# Mutating a minibinder against a DUF6908 protein

The target was a DUF6908 domain-containing protein from Euryarchaeota.

Target sequence: MFINPILSTIERGYRKTMQDVFQSIYQKMAKIGVFDVRQYAVIESPPNVPLCIDKLSDDVYALSQNPEEEGVMYADPDMEIRVDHQKKTAEPLTFQVLEEKRVVYPAPGKVDLKARNELAHFLDNWLSDLIQKGFIRNQ

Starting binder sequence: MEDMTLEELEAMEREVMRELYRMRKAAVAANAGSGVYDQDDDDEYPRLRRLYRALFFEIVRRERQ

Predicted complex (target, then binder):
């Protein structure tokens, strides 16, 4: 009985599990049109920095925005994302801003759970921002 | 890549990414107002992108040591 009120409070305070976040990421990538890319695509939505989409394998994509300062472009951000079309989920694998690099799976059988959580929420929010800014592929 | 220093790997990564950026900018410039450039017949870009990915992970691996 006491346990039930605590669980209910926790559930009301935190709406997304990691699986919910991974499903949200997948849905937003689909909405942008990421999965239709064959090799790479660049989407413009001025005045925003263009979005680059790279297909790295059947189940891995990279998304990046590359601002330019004084003729030098840099990553801000560049993320690799693993996709599972059967589960309709997507999860971050890597992150880069400037020279800063983070990985979710630093070695076989190892996972950085803090990075996975932080980068998944970052990616979910970033994709929402991209959609809001009109980064949606058209025919 | 095994016989390269971390500094050499980082320099190569920057050079590969600079070339990828150049190709992306050229693609955007060639876009005749559609707002989207989509490529499906290029051997150079995917090869460089895979090289960039390989350099990224090797740099991270070296930094963990």
């Amino acid at each position: 009985m006491f346990i039930n009120p605590i669980l209910s409070t926790i559930e009301r305070g935190y709406r997304k599990t990691m699986q919910d976040v991974f499903q949200s990421i997948y849905q937003k990538m689909a909405k942008i049109g990421v999965f239709d890319v064959r090799q790479y695509a660049v989407i413009e939505s001025p005045p925003n920095v263009p979005l680059c989409i790279d297909k790295l394998s059947d189940d891995v994509y990279a998304l990046s925005q590359n601002p330019e300062e004084e003729g030098v472009m840099y990553a801000d951000p560049d993320m690799e994302i693993r996709v599972d079309h059967q589960k309709k989920t997507a999860e971050p694998l890597t992150f880069q801003v400037l020279e800063e690099k983070r990985v979710v799976y630093p070695a076989p059988g190892k996972v950085d759970l803090k990075a996975r959580n932080e980068l998944a929420h970052f990616l979910d929010n970033w994709l929402s921002d991209l959609i809001q800014k009109g980064f949606i592929r058209n025919q | 890549m095994e016989d390269m220093t971390l500094e050499e790997l980082e320099a190569m990564e920057r050079e590969v990414m600079r070339e990828l950026y150049r190709m992306r900018k050229a693609a955007v410039a060639a876009n005749a107002g559609s707002g989207v450039y989509d490529q499906d017949d290029d051997d150079e870009y995917p090869r460089l992108r895979r090289l960039y990915r390989a350099l990224f992970f090797e740099i991270v691996r070296r930094e963990r040591q």

All structures and changes in binding described here were predicted, not measured.

## The binder strand and its flanking helices

Trial 1 made Y37→V in the binder's strand, where the tyrosine had rested against target Y40 and shared a backbone hydrogen bond with target V42. Following this mutation, the target was predicted to be bound about as well as by the starting design. Valine kept the hydrogen bond but lost the contact with Y40, which suggested that the backbone pairing mattered more here than the ring. The starting sequence remained the working design.

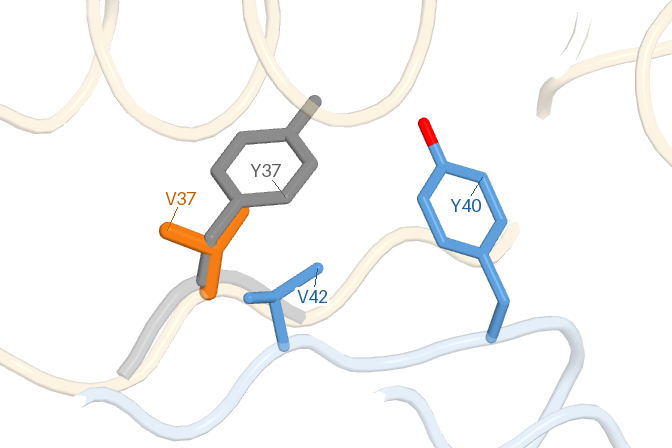
Binder Y37→V, with the old side chain in gray, the new one in orange, and target Y40 and V42 in blue. These views use one predicted model apiece and draw its polar contacts as dashes; only those that persist from model to model count as bonds in the text.

Trial 2 made M17→R in binder helix 1, where the methionine had only grazed target D78. The variant's modelled interaction gained strength over the working design. Arginine formed a salt bridge with target E99, while binder R14 also reached E99 and binder E13 gained a hydrogen bond to target Q96. A long, positive side chain probably suited this acidic neighbourhood better than a hydrophobic one with little to touch. M17→R was carried into the working design.

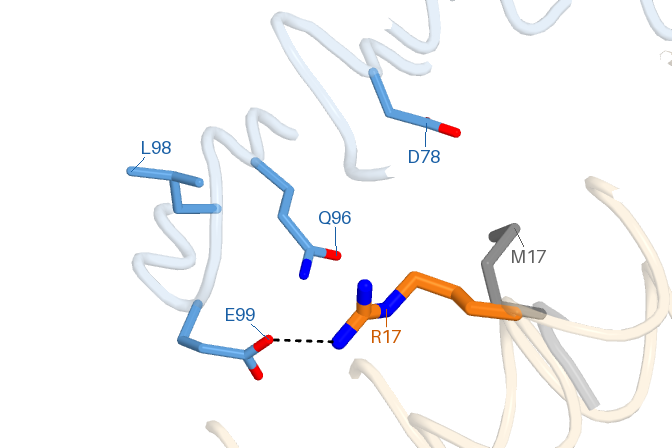
Binder M17→R with target D78, Q96, L98 and E99.

Trial 3 made Y45→L in binder helix 2. The tyrosine had lain against target Y40 and D54 and hydrogen-bonded to D54. The model suggested that the mutation greatly hindered recognition of the target. Leucine still met Y40 but no longer touched D54. It has neither the reach of tyrosine nor a hydroxyl to offer a carboxylate, so hydrophobic contact alone appeared insufficient. The binder kept Y45.

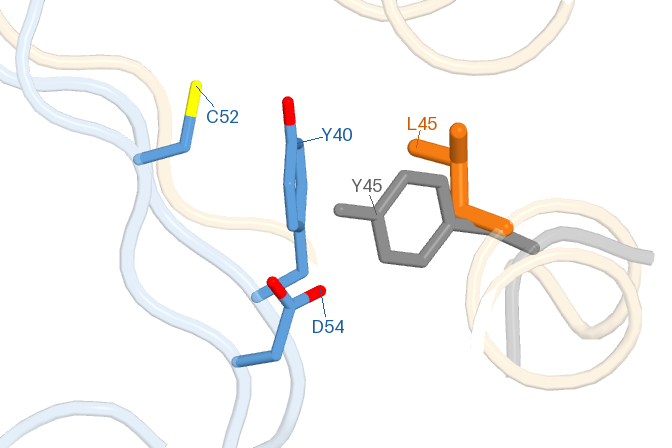
Binder Y45→L with target Y40, C52 and D54.

Trial 4 made Q39→D in the binder strand. In the starting complex, this glutamine had leaned on target Y40 and paired its backbone with both Y40 and the target's own Q39. The prediction was that, if this mutation were made, binding would probably be compromised. Aspartate lost the backbone pairing and only brushed target Q39. Short, charged and a poor strand former, it may have loosened this end of the strand. The mutation was dropped.

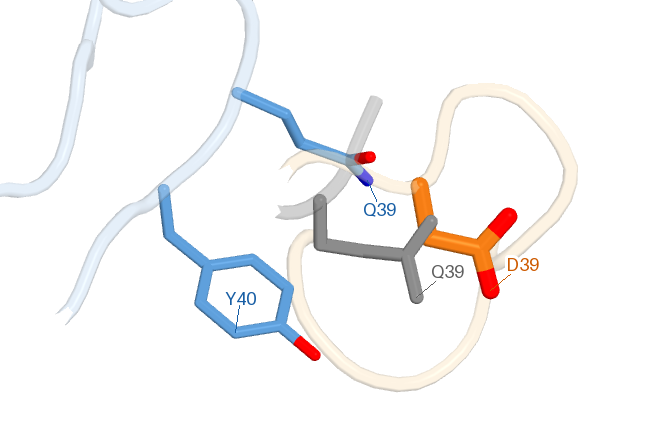
Binder Q39→D with target Q39 and Y40.

## Helix side chains facing the target's strands

Trial 5 made R49→F in binder helix 2. The arginine had contacted target L56 and formed salt bridges with target D54, D78 and E80. Under this mutation, computed binding was worse than for the working design. Phenylalanine sat against target D54, L56 and A62, but the salt bridges were gone. The added nonpolar contact apparently did not make up for removing a positive charge from an acidic cluster, and the arginine stayed.

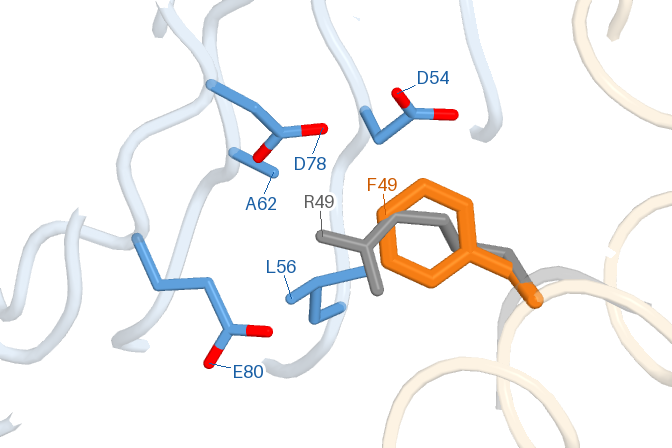
Binder R49→F with target D54, L56, A62, D78 and E80.

Trial 6 made F56→H further along binder helix 2, where the phenyl ring had nestled among target T94, Q96, K101 and V103. Following the change, the target was expected to be bound less well than by the working design. Histidine kept T94 and K101 and hydrogen-bonded to the backbone of target F95, but lost Q96 and V103. The smaller, more polar ring probably covered this patch too poorly for the new bond to compensate. It was not kept.

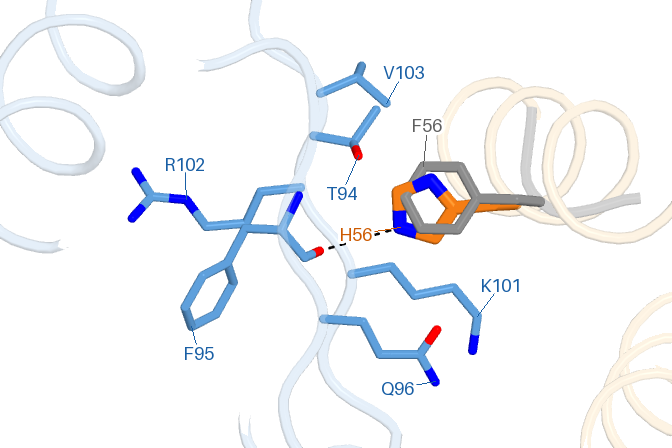
Binder F56→H with target T94, F95, Q96, K101 and V103.

Trial 7 made R24→I in binder helix 1. The arginine had lain over target C52, with a salt bridge to target D54 and hydrogen bonds to target S64 and N66. The variant's predicted interaction lost strength against the working design. Of those partners, isoleucine retained only C52. The likely cost was the polar network, which a short hydrocarbon side chain could not supply, and the mutation was set aside.

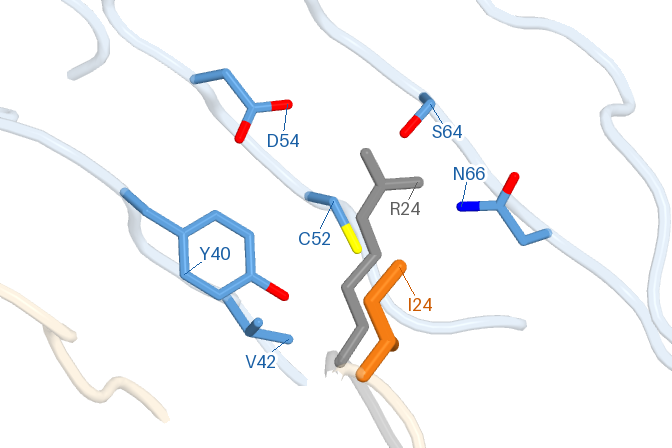
Binder R24→I with target C52, D54, S64 and N66.

Trial 8 made Y52→S in binder helix 2, replacing a tyrosine that had hydrogen-bonded to target Q96. Modelling suggested that this had little effect on recognition of the target. Serine made no lasting contact with the target, so the tyrosine's hydrogen bond seemed to contribute little, perhaps because water could readily take its place. The working design was left as it was.

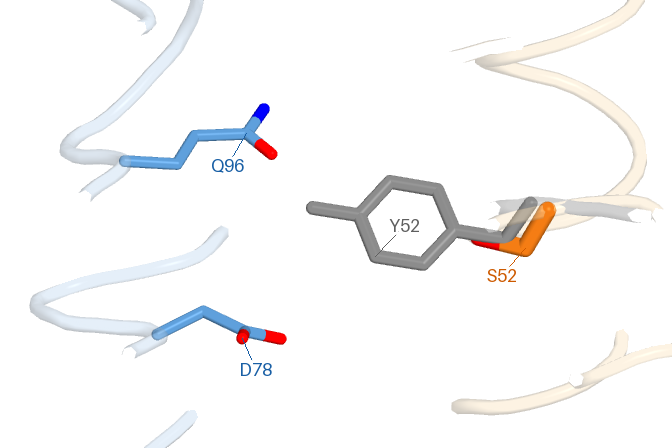
Binder Y52→S with target D78 and Q96.

Trial 9 made E13→D in binder helix 1. The glutamate had lain along target K101 in a salt bridge, hydrogen-bonded to target Q96, and sat near the like charge of target E99. If this mutation were made, the model indicated, binding would probably be about unchanged. Aspartate lost the bond to Q96 but kept the salt bridge and stayed near E99. The negative charge therefore appeared to matter more than side-chain length. The glutamate was retained.

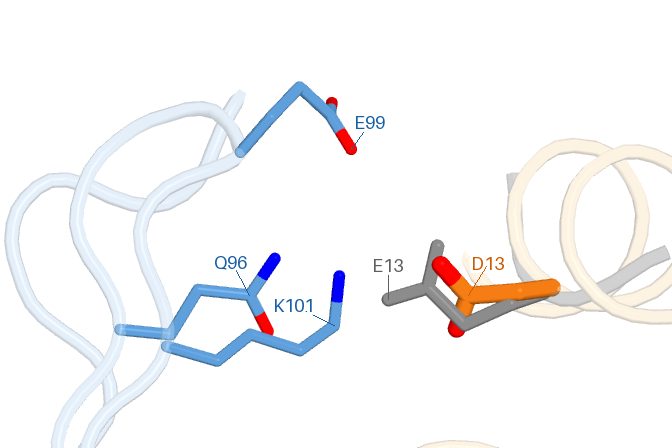
Binder E13→D with target Q96, E99 and K101.

Trial 10 made Y45→T, returning to the binder tyrosine that touched target Y40 and hydrogen-bonded to target D54. Under this mutation, predicted binding was worse than for the working design. Threonine touched only Y40, its hydroxyl presumably too close to the backbone to reach D54. As with leucine, the loss of D54 was the likely cause, although the contacts did not explain why leucine had cost more. The tyrosine stayed.

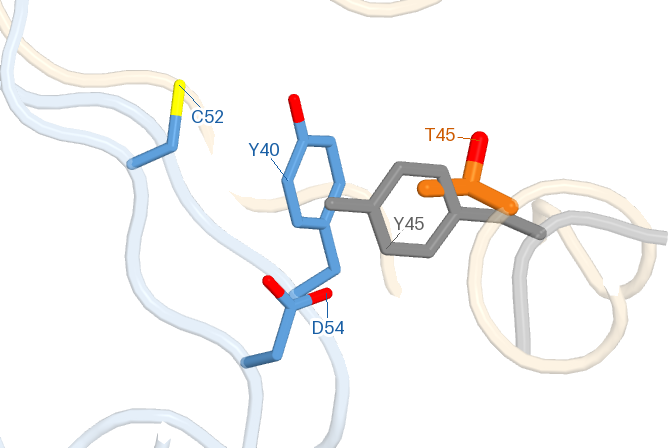
Binder Y45→T with target Y40, C52 and D54.

Trial 11 made R24→F at the binder arginine that engaged target C52, D54, S64 and N66. Following this mutation, the target was predicted to be bound more weakly than by the working design. The ring spread over target V42, P50, C52 and M73 but replaced none of the polar bonds. Together with the isoleucine result, this suggested that the site depended on arginine's charge and hydrogen bonding more than on nonpolar coverage. The mutation was discarded.

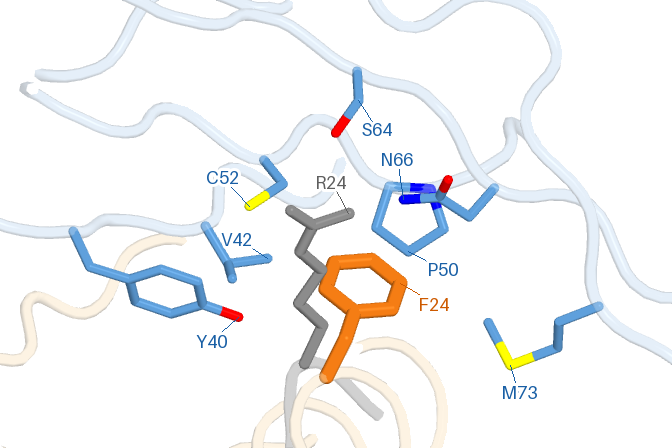
Binder R24→F with target V42, P50, C52, S64, N66 and M73.

Trial 12 made F56→A at the binder ring seated among target T94, Q96, K101 and V103. The variant's computed interaction lost a great deal of strength against the working design. Alanine reached only K101. A methyl group probably left most of the patch uncovered, which would explain a larger loss than with histidine, where a ring was still present. The binder kept F56.

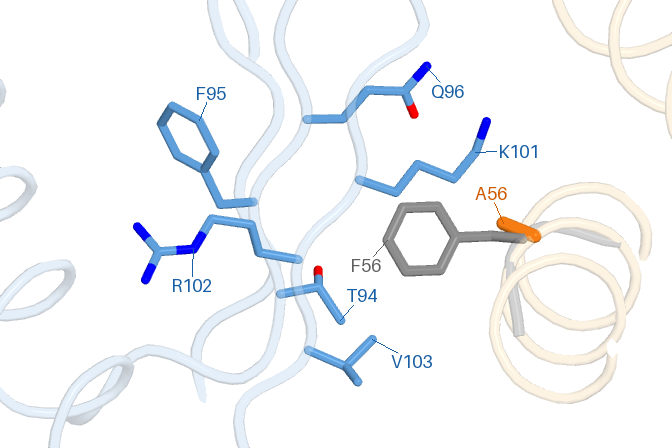
Binder F56→A with target T94, Q96, K101 and V103.

## The end of helix 2 and the strand pairing

Trial 13 made R64→I near the end of binder helix 2, where the arginine had rested on P106 in a target loop. The model suggested that recognition of the target was essentially unaffected. Isoleucine touched the same proline, so the contact seemed to need only some hydrocarbon surface, with no clear role for the charge. The working design did not change.

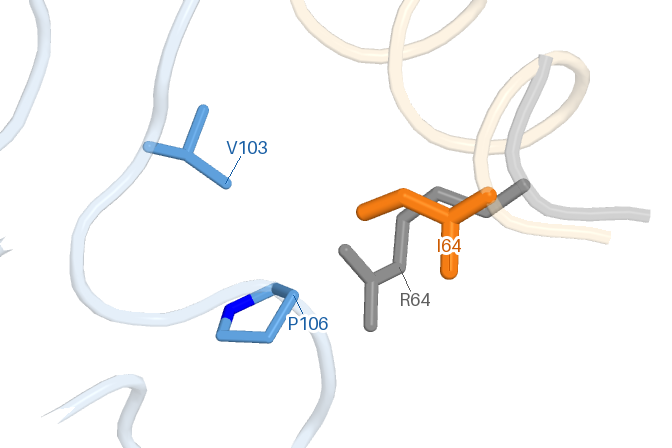
Binder R64→I with target V103 and P106.

Trial 14 made R64→Y at the same binder position beside target P106. If this mutation were made, binding would be expected to stay about level with the working design. Tyrosine kept the proline contact and extended to target A107. Extra contact at this edge of the interface apparently counted for little, and the mutation was not carried forward.

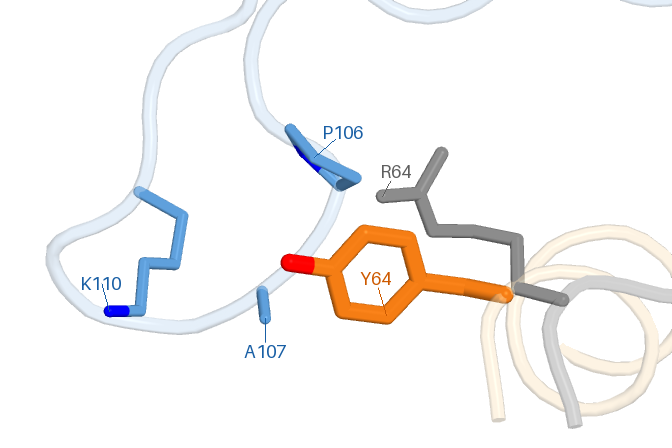
Binder R64→Y with target P106, A107 and K110.

Trial 15 made Q39→W in the binder strand, where the glutamine had leaned on target Y40 and paired with the backbone of target Q39 and Y40. Under this mutation, modelled binding was about the same as for the working design. Tryptophan lost the bond to target Q39 but, unlike aspartate, kept both the backbone bond and the side-chain contact with Y40. The position seemed to tolerate a very different side chain as long as that link survived. The glutamine remained.

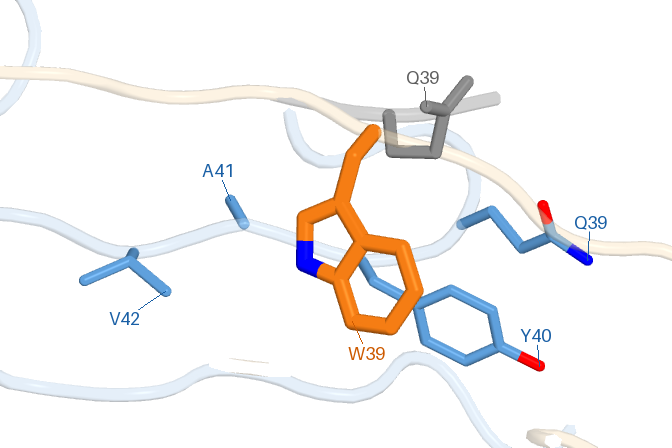
Binder Q39→W with target Q39, Y40, A41 and V42.

Trial 16 made I59→W in binder helix 2, where the isoleucine had sat against target K101. Following the change, the target was predicted to be bound less well than by the working design. Tryptophan still touched K101, but neighbouring binder V60 no longer did. The bulky ring may have disturbed the fit around the lysine, though the contacts gave no firm explanation. The mutation was dropped.

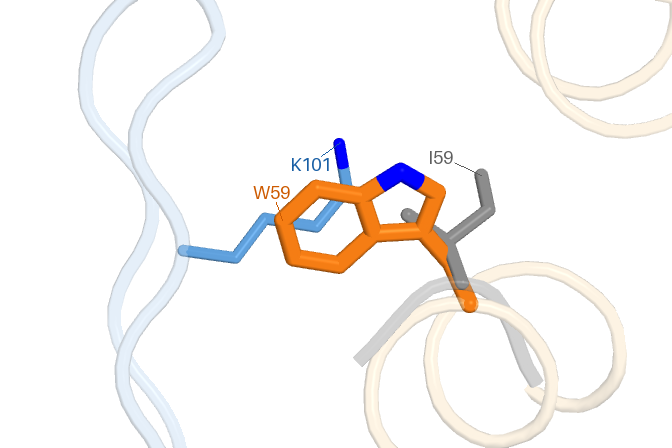
Binder I59→W with target K101.

Trial 17 made G35→K in the binder loop leading into the strand, where the glycine had shared a backbone hydrogen bond with target E44. The variant's predicted interaction gained strength over the working design. Lysine preserved that bond and added one to the backbone of target G134, while adjacent binder V36 came against target I43. The new residue probably helped anchor the start of the strand by reaching a target loop that glycine had not touched. G35→K joined M17→R in the working design.

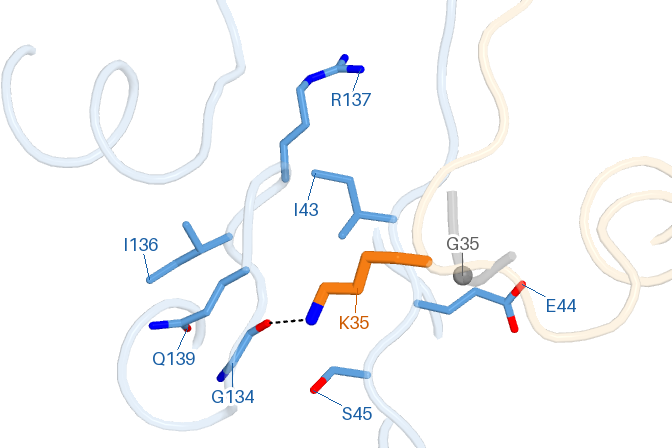
Binder G35→K with target I43, E44 and G134.

## Around target K101

Trial 18 made E13→L in binder helix 1, where the glutamate lay against target K101 in a salt bridge, close to target E99. The model suggested that the mutation hindered recognition relative to the updated working design. Leucine made only glancing contact with target Q96 and K101. Binder E10 took up a salt bridge with K101, but binder R17 lost its bridge to E99. Since aspartate had been tolerated, an acid here probably helped organize these alternating charges despite the nearby like charge. The glutamate stayed.

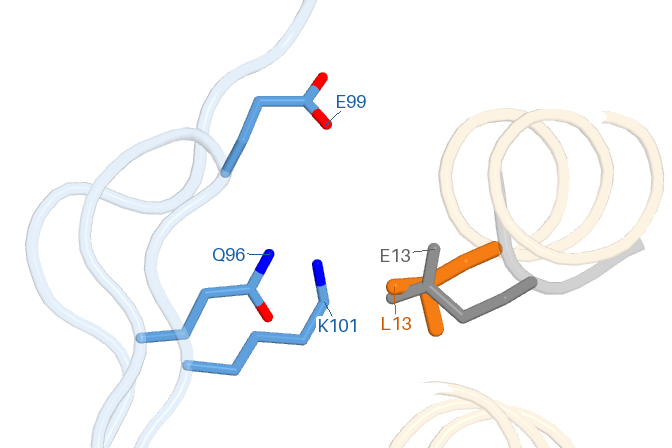
Binder E13→L with target Q96, E99 and K101.

Trial 19 made F56→R in binder helix 2, at the ring that covered target T94, Q96, K101 and V103. The prediction was that, if this mutation were made, binding would probably be severely compromised. Arginine formed salt bridges with target D78 and E80, hydrogen-bonded to T94 and still touched K101, but it gave up Q96 and V103, as histidine and alanine had. The new bridges may have added little because binder R49 and R53 already served those acids, while the ring's nonpolar fit was lost. The mutation was not kept.

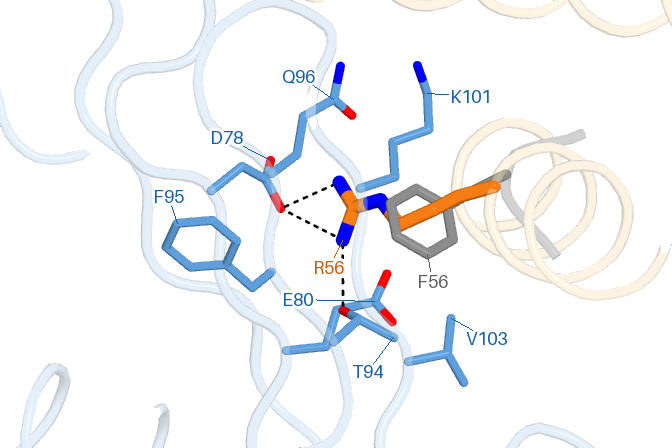
Binder F56→R with target D78, E80, T94, Q96, K101 and V103.

## The whole interface

The best design overall carried M17→R and G35→K. It was predicted to bind better than the starting design, and its interface was modelled with confidence.

Final binder sequence: MEDMTLEELEAMEREVRRELYRMRKAAVAANAGSKVYDQDDDDEYPRLRRLYRALFFEIVRRERQ

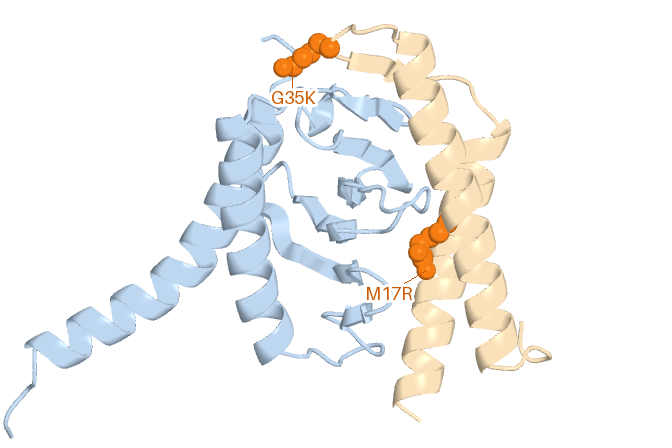
The final complex, with the target in pale blue, the binder in pale orange, and the mutated binder side chains R17 and K35 as orange spheres.

The predictions favored a binder that paired its backbone with target Y40, V42 and E44 and laid its helices across the neighbouring strands. Of the binder positions tested, the aromatic residues F56 and Y45 mattered most. Position 56 did best with a nonpolar ring over target T94, Q96, K101 and V103, and position 45 with a tyrosine spanning target Y40 and D54.

They also favored complementary charges: arginine at binder 24 for target D54 and its polar neighbours, arginine at binder 49 for target D54, D78 and E80, arginine at binder 17 for target E99, and either acid at binder 13 for target K101. Lysine at binder 35 added a link to the backbone of target G134. Binder positions 37, 52 and 64 tolerated the substitutions tried, and position 39 accepted tryptophan with its pairing to target Y40 intact.

The changes to avoid in the binder, according to the predictions, were hydrophobic replacements at 13, 24 and 49, shorter side chains at 45, small or polar ones at 56, aspartate at 39 and tryptophan at 59. New contacts were predicted to help where they added to an underused position, but not where they displaced a well-matched ring or salt bridge.